Side-chain swaps in a nanobody against a Bacillota nucleotidyltransferase domain protein

The target is a polymerase beta nucleotidyltransferase domain-containing protein from Bacillota.

Target sequence: MKRYRVTQEEYDGIIRRLAEVLAQDSNVIFGYLHGSFNEKDNFGDIDIAIFLKVGSEVNFLRYEVRLEESLRKLFPFPVDVRVLNRAPVSFRYSVLKNGRKLVDKDEGLRVEFEASTLSQYFDFYPFRRLYLKEVLDLEI

Starting nanobody, numbered sequentially rather than by an antibody scheme: EVKLVESGGGLVQPGGSLRLSCAASGSIFSFPVVGWYRQTPGKQRDLVADIARDGFALYGDSVKGRFTISRDNTKNTVYLQMNSLKPEDTAVYYCYGWKLFEPDYWGQGTQVTVSS

A model of the two together, with the target as the first chain:
Amino acid sequence: MKRYRVTQEEYDGIIRRLAEVLAQDSNVIFGYLHGSFNEKDNFGDIDIAIFLKVGSEVNFLRYEVRLEESLRKLFPFPVDVRVLNRAPVSFRYSVLKNGRKLVDKDEGLRVEFEASTLSQYFDFYPFRRLYLKEVLDLEI
Amino acid sequence: EVKLVESGGGLVQPGGSLRLSCAASGSIFSFPVVGWYRQTPGKQRDLVADIARDGFALYGDSVKGRFTISRDNTKNTVYLQMNSLKPEDTAVYYCYGWKLFEPDYWGQGTQVTVSS
Repeated sequence: MKRYRVTQEEYDGIIRRLAEVLAQDSNVIFGYLHGSFNEKDNFGDIDIAIFLKVGSEVNFLRYEVRLEESLRKLFPFPVDVRVLNRAPVSFRYSVLKNGRKLVDKDEGLRVEFEASTLSQYFDFYPFRRLYLKEVLDLEI
Repeated sequence: EVKLVESGGGLVQPGGSLRLSCAASGSIFSFPVVGWYRQTPGKQRDLVADIARDGFALYGDSVKGRFTISRDNTKNTVYLQMNSLKPEDTAVYYCYGWKLFEPDYWGQGTQVTVSS
């Protein structure tokens, strides 16, 4: 797999470009940048995880492909998009642990999503409570 | 429908400069990203430069440090300042506009020829 590097200014500019574009997509409610792109000197692609408007009749796989195809024209790097709405819990957790927020149009829905993900990922209330308190600065 | 019209192309000697302009028939602000591609006969169009609404620009490796892109959202115009021109820069230059989930917007092109 080809690896890429960018300067700090390029990294910041790319993030602003992504955030602006995703903010204007009415189907996207919130989203994260995740994966290796945070390592500016050694990444394989730009990984984006998005949560789509609930109740839409959107085919998630087709939407992922359509958005990837549109975004790939903006960057000299591969872009991967994944919809969070029905993604496996382990993936959702990895996005929360390692990702950074790109867009947030509904804080209440995002917080509920994050809390639900953590609850489903951990078997024990004490571990979930400790994680929420120490890592996400949340109280249940 | 927004149309893009290029101008400023022409013949120039190596080491010279040109400034390309791209005028939009509507609001250029409607494009999150606008820019320039170039094409030589028999090759694919290559990115020269593009620029977001906030002024952040990306450049192709072969033009970094020599070309500067800018956009004036109030005048609905995109500019490409080309300095230290080389014979390898000879191409048709196309203005380009990008919108999410839409087909690409292209101008008709303007010829730039760098020759002694």

All structures and binding outcomes here are computed predictions, not experimental measurements.

Round 1. Is L100R bad news for predicted binding, given that the binder's L100, in CDR3, rests against target V21, D25 and L67? Prediction: Yes, very bad news. The variant cannot be placed reliably on the target. Although target D25 offers an opposite charge, arginine probably suits the nonpolar surface beside it poorly.

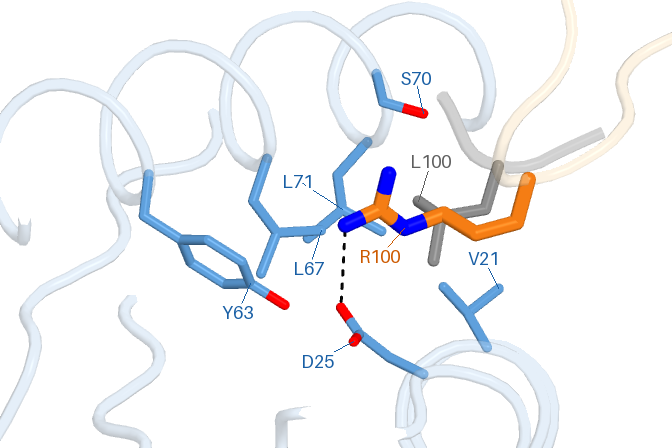
L100R near target V21, D25 and L67, with the old side chain gray, the new one orange and target residues blue. Here and below, any dashes link polar atoms that lie close in one sampled model; the text goes by what most predictions agree on, which may be fewer bonds.

Round 2. Binder V33 contacts target R17 and L74, D50 forms a salt bridge with target R17, and F101 meets target Y63, R66, L67 and S70. Does the V33S, D50W, F101W variant outperform the parent sequence, the best design so far, at modelled binding? Prediction: No, it underperforms. S33 only grazes target L74, and W50 trades the salt bridge for packing. W101 gains a hydrogen bond to target D25 but loses the backbone one to S70. Any of these losses could contribute.

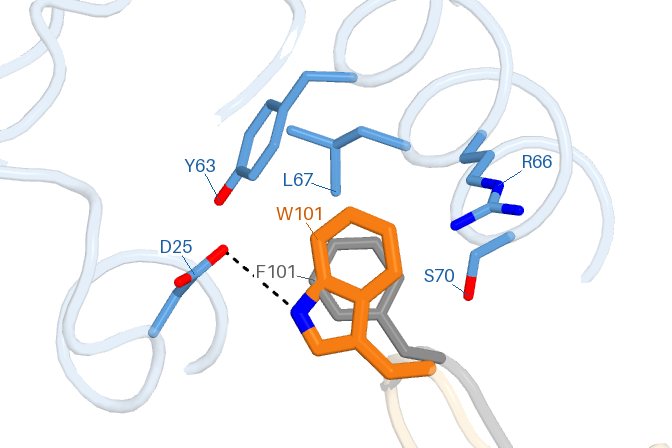
F101W beside target D25, Y63, R66, L67 and S70.

Round 3. Binder Y96 brushes target K73, while L100 and F101 cover the patch around target L67. What's the binding verdict on Y96S, L100I and F101H together? Prediction: Very unfavorable, with much weaker binding. No dependable arrangement emerges. Altering two neighboring nonpolar contacts may unsettle CDR3, but no single swap can be blamed.

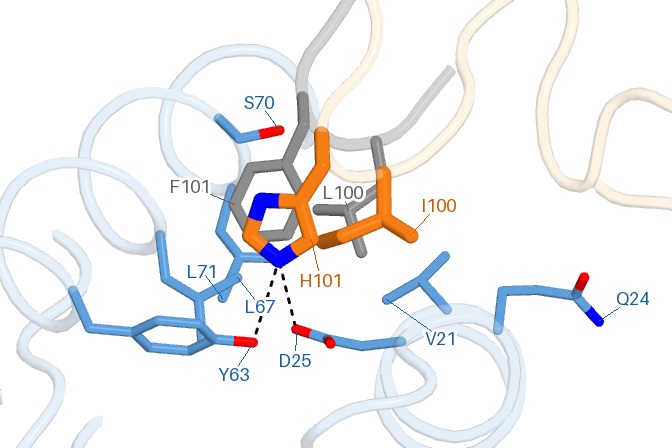
F101H and L100I near target V21, D25, Y63 and L67.

Round 4. Binder L58 lies against target R17, K99 skims target S70, and L100 contacts target V21, D25 and L67. Are L58V, K99V and L100I together expected to strengthen or weaken binding? Prediction: To weaken it greatly. V58 hardly reaches target R17, V99 still skims S70, and I100 loses V21. The binder's K64 also loses its salt bridge to target E10. Leucine's reach and shape may matter as much as its nonpolar character.

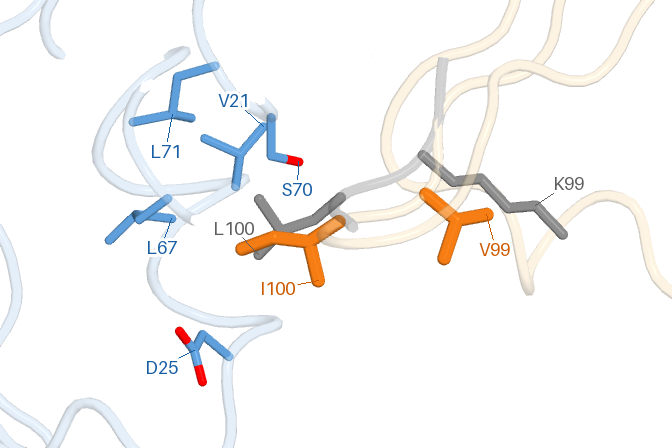
L100I and K99V near target V21, D25, L67 and S70.

Round 5. Binder P32, in CDR1, only grazes target V21 and Q24. Could P32Y give a tighter predicted hold? Prediction: No, a looser one. Y32 settles against target V21, but binder R53 loses its salt bridge to target E20, and binder D54 ends up near that like charge. The bulky ring may displace its neighbors.

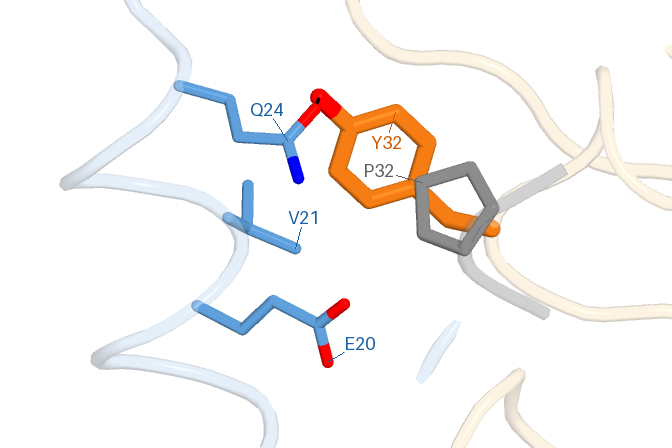
P32Y beside target E20, V21 and Q24.

Round 6. May I ask whether A57P, at a CDR2 position with no lasting target contact, is bad news for binding? Prediction: No, neither good nor bad. Proline makes no steady contact either, which may explain the tolerance. The parent sequence stays as it is.

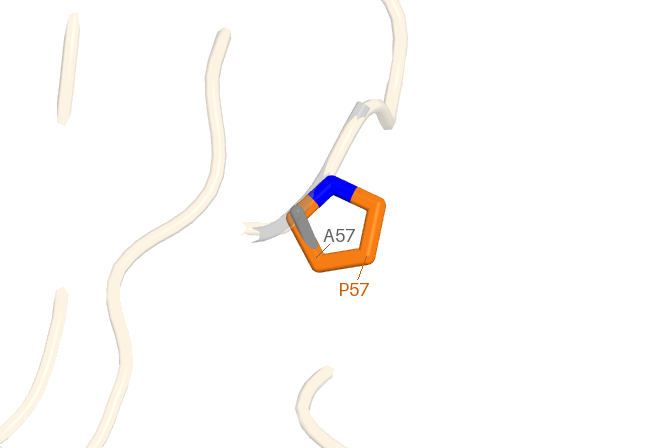
A57P, with no target residue close enough to be drawn.

Round 7. Binder V33 contacts target R17 and L74, and Y96 brushes target K73. Binder W98 nestles among target V21, S70, L71 and L74, hydrogen-bonding to the S70 backbone. Does the V33Y, Y96Q, W98R variant outperform the parent sequence? Prediction: No, it underperforms badly. Its placement is uncertain. Putting a charge in the tryptophan's largely nonpolar site is a plausible cause, though that swap is not tested alone.

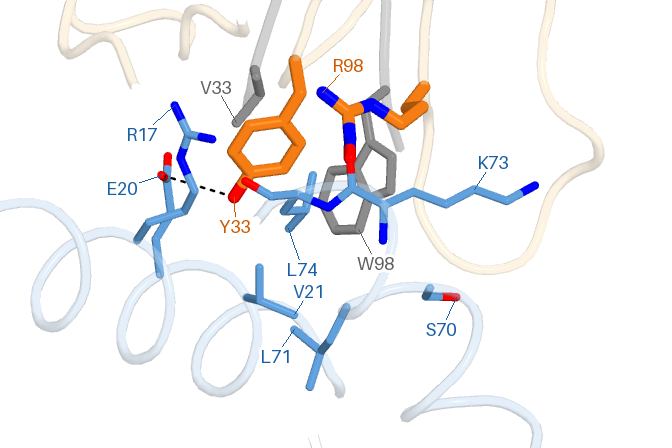
W98R and V33Y near target R17, V21, S70, L71 and L74.

Round 8. What's the binding verdict on L58D, which replaces the CDR2 leucine lying against target R17? Prediction: Very unfavorable, with far weaker binding. No trustworthy complex results. Target R17 already pairs with binder D50, so it may need leucine's packing more than a second acid.

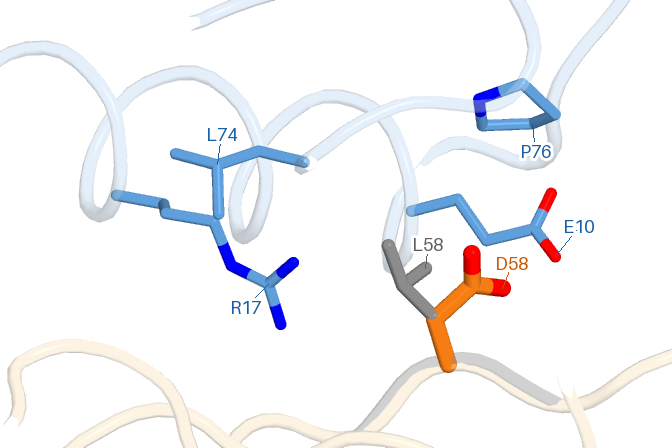
L58D laid onto the parent's pose, near target E10, R17, L74 and P76.

Round 9. Binder A52 makes only glancing contact with target R17. Is A52F expected to strengthen or weaken binding? Prediction: To weaken it sharply. There is no reliable structure whose contacts could explain this, but the ring may simply lack room.

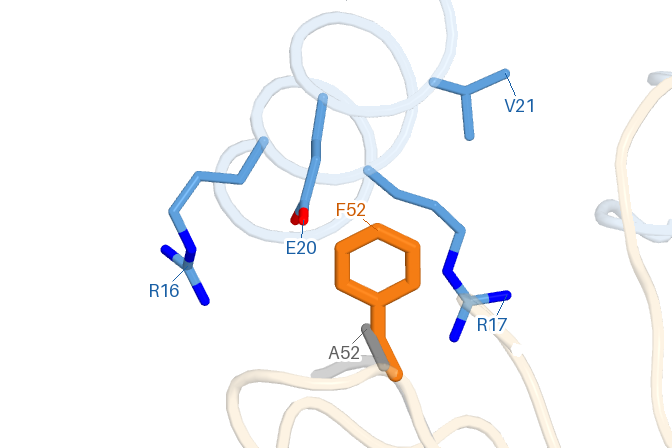
A52F near target R16, R17, E20 and V21.

Round 10. Binder F56 lies along a target helix at E9, E10 and G13. Could F56Q tighten the modelled hold? Prediction: No, the hold is much looser. Q56 contacts target G13 and R16 and makes a backbone hydrogen bond to R17, but leaves E9 and E10. Binder D54 also nears the like-charged target E20. A broad nonpolar ring probably covers the exposed helix surface at glycine better.

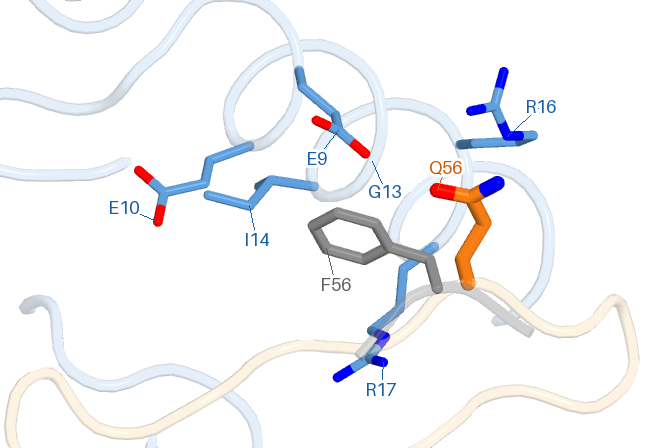
F56Q beside target E9, E10, G13, R16 and R17.

Round 11. Binder F101 rests against target Y63, R66 and L67, with a backbone hydrogen bond to S70. Is F101Y bad news for binding? Prediction: No, it's good news. Y101 keeps its contacts with target R66, L67 and S70 and adds hydrogen bonds to D25 and Y63. Binder F56 also gains a backbone hydrogen bond to target R17. The hydroxyl seems to satisfy the patch's polar rim while preserving the ring's fit. F101Y enters the parent sequence.

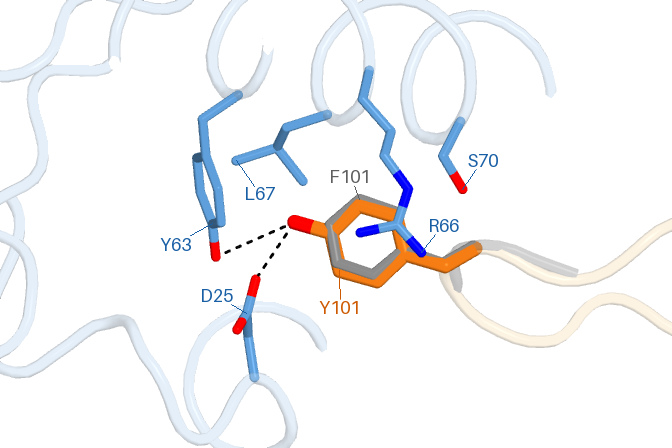
F101Y beside target D25, Y63, R66, L67 and S70.

Round 12. Binder F56 now contacts target E10 and G13 and bonds through its backbone to R17. Does F56K outperform the parent sequence? Prediction: No, it underperforms by a wide margin. The variant finds no convincing position. Nearby target acids apparently cannot compensate for losing the ring.

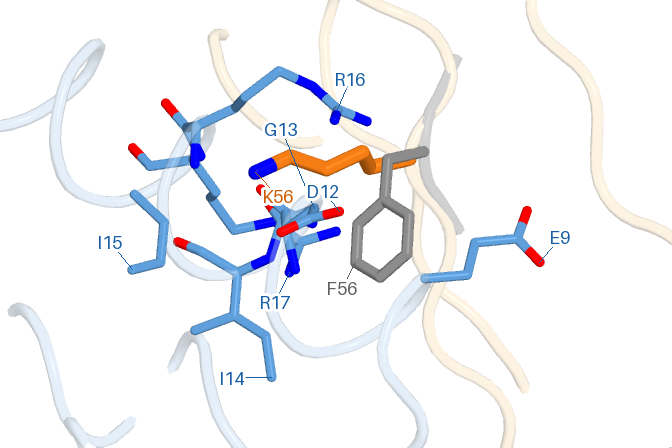
F56K laid onto the parent's pose, near target E9, D12, G13 and R17.

Round 13. Binder V33 touches target R17 and L74, F56 touches target E10, G13 and R17, and L100 touches target V21 and D25. What's the binding verdict on V33T, F56I and L100Y? Prediction: Unfavorable, with weaker binding. T33 loses target R17, I56 exchanges target E10 for E9, and Y100 exchanges target D25 for Q24. Binder Y37 and L47 gain contacts, but Y101 loses its hydrogen bond to target Y63. Together the swaps may shift the binder into a poorer fit.

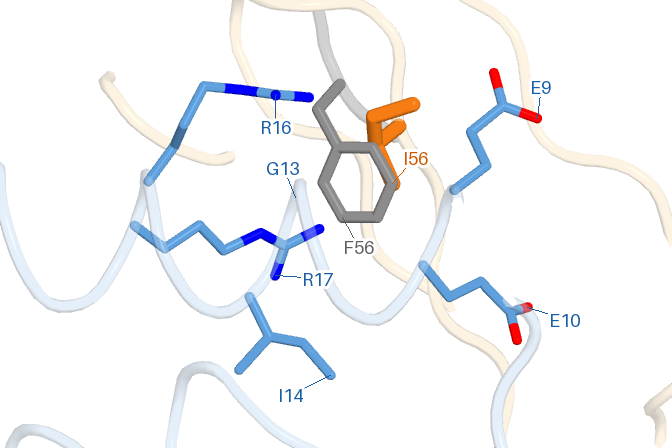
F56I beside target E9, E10, G13 and R17.

Round 14. Is P32Q, replacing the binder proline that grazes target V21 and Q24, expected to strengthen or weaken binding? Prediction: To weaken it. Q32 only brushes target E20, V21 and Q24, so the contacts offer little explanation. It may give up proline's rigidity without adding useful packing.

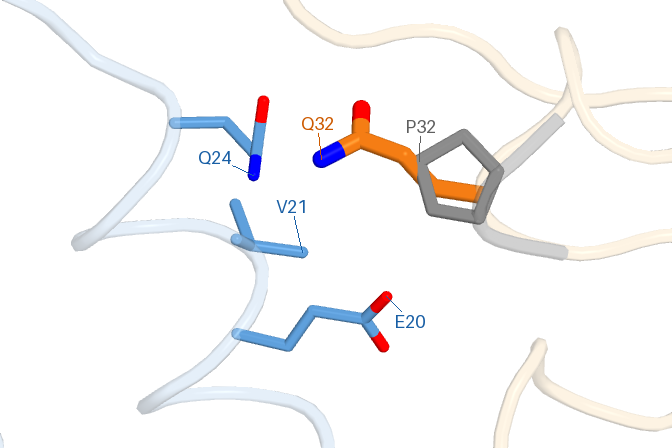
P32Q beside target E20, V21 and Q24.

Round 15. Binder P32 lightly touches target V21 and Q24, I51 skims target R17, and Y96 brushes target K73. Could P32I, I51V and Y96M give a tighter predicted hold? Prediction: Yes, a tighter hold. I32 fits against target E20, V21 and Q24, while V51 still skims R17 and M96 has no steady contact. Compact nonpolar packing at position 32 is a likely contributor, though no swap is isolated. All three join the parent sequence.

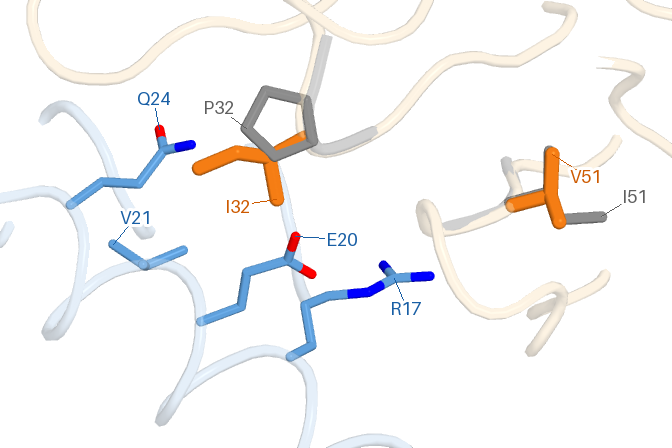
P32I and I51V near target R17, E20, V21 and Q24.

Round 16. Binder D54 forms a salt bridge with target R16. May I ask whether D54A is bad news for binding? Prediction: Yes, very bad news. A54 merely grazes target E20, binder F56 loses target E10, and binder D104 loses its packing against target K73. The charge pair probably helps seat the wider interface.

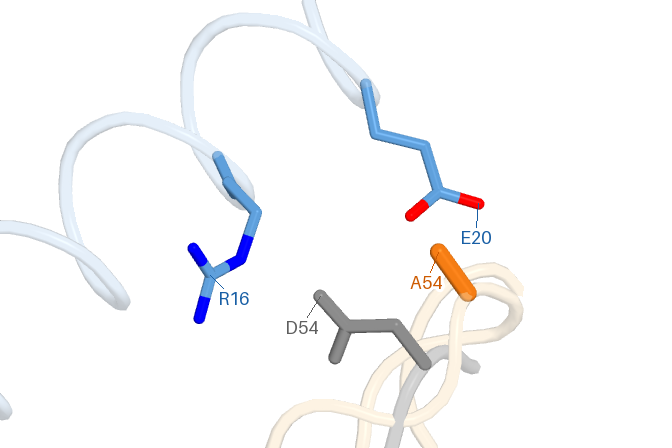
D54A beside target R16 and E20.

Round 17. Binder V51 skims target R17, A57 has no steady contact, and Y101 hydrogen-bonds to target D25, Y63 and S70. Does the V51I, A57T, Y101F variant outperform the parent sequence? Prediction: No, it underperforms severely. I51 and T57 make no lasting contact, and F101 keeps its packing and backbone bond but loses the hydrogen bonds to target D25 and Y63. That fits the value of the hydroxyl in round 11, although the other swaps may add to the drop.

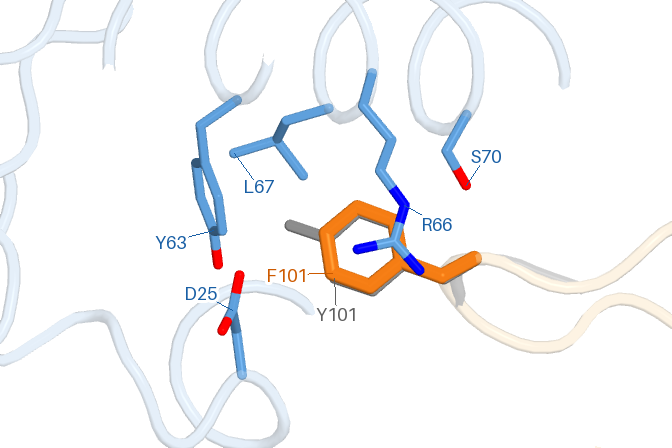
Y101F beside target D25, Y63, R66, L67 and S70.

The best design comes from round 15 and carries P32I, I51V, Y96M and F101Y. It is predicted to bind better than the starting nanobody, with moderate confidence in the modelled interface.

Final sequence: EVKLVESGGGLVQPGGSLRLSCAASGSIFSFIVVGWYRQTPGKQRDLVADVARDGFALYGDSVKGRFTISRDNTKNTVYLQMNSLKPEDTAVYYCMGWKLYEPDYWGQGTQVTVSS

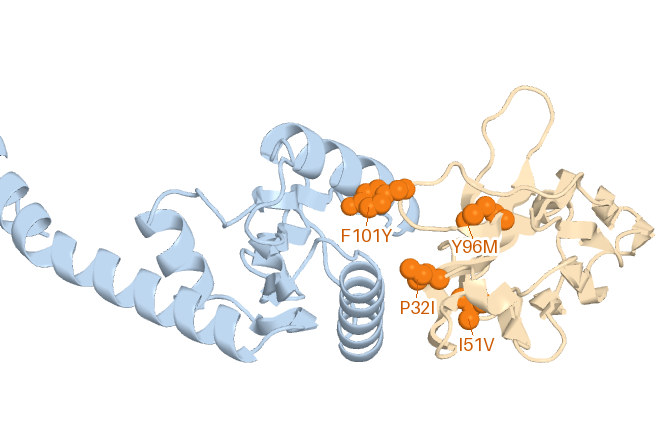
The whole final complex, with the target pale blue, the binder pale orange and the side chains changed by P32I, I51V, Y96M and F101Y as orange spheres.

What does this target want from a binder? The predictions favor nonpolar side chains fitted to its helices, with polar partners around them. In CDR3, that means W98 against target V21, S70 and L74, and L100 against target V21 and D25. Beside them, Y101 supplies both a ring for target R66 and L67 and a hydroxyl for D25 and Y63. In CDR2, the predictions favor aromatic F56 over target G13 and nonpolar L58 against target R17. In CDR1, compact I32 and V33 fit well, though the evidence for both comes from combined swaps.

Salt bridges complete the modelled interface, joining binder D50, R53, D54, K64 and D104 to target R17, E20, R16, E10 and K73, respectively. Only D54 is tested alone, and removing it carries a large predicted cost.

The predictions argue against putting a charge in place of binder F56, L58 or L100, glutamine at 32 or 56, or a large ring at 32 or 52. An opposite charge nearby on the target does not appear to justify giving up good nonpolar packing.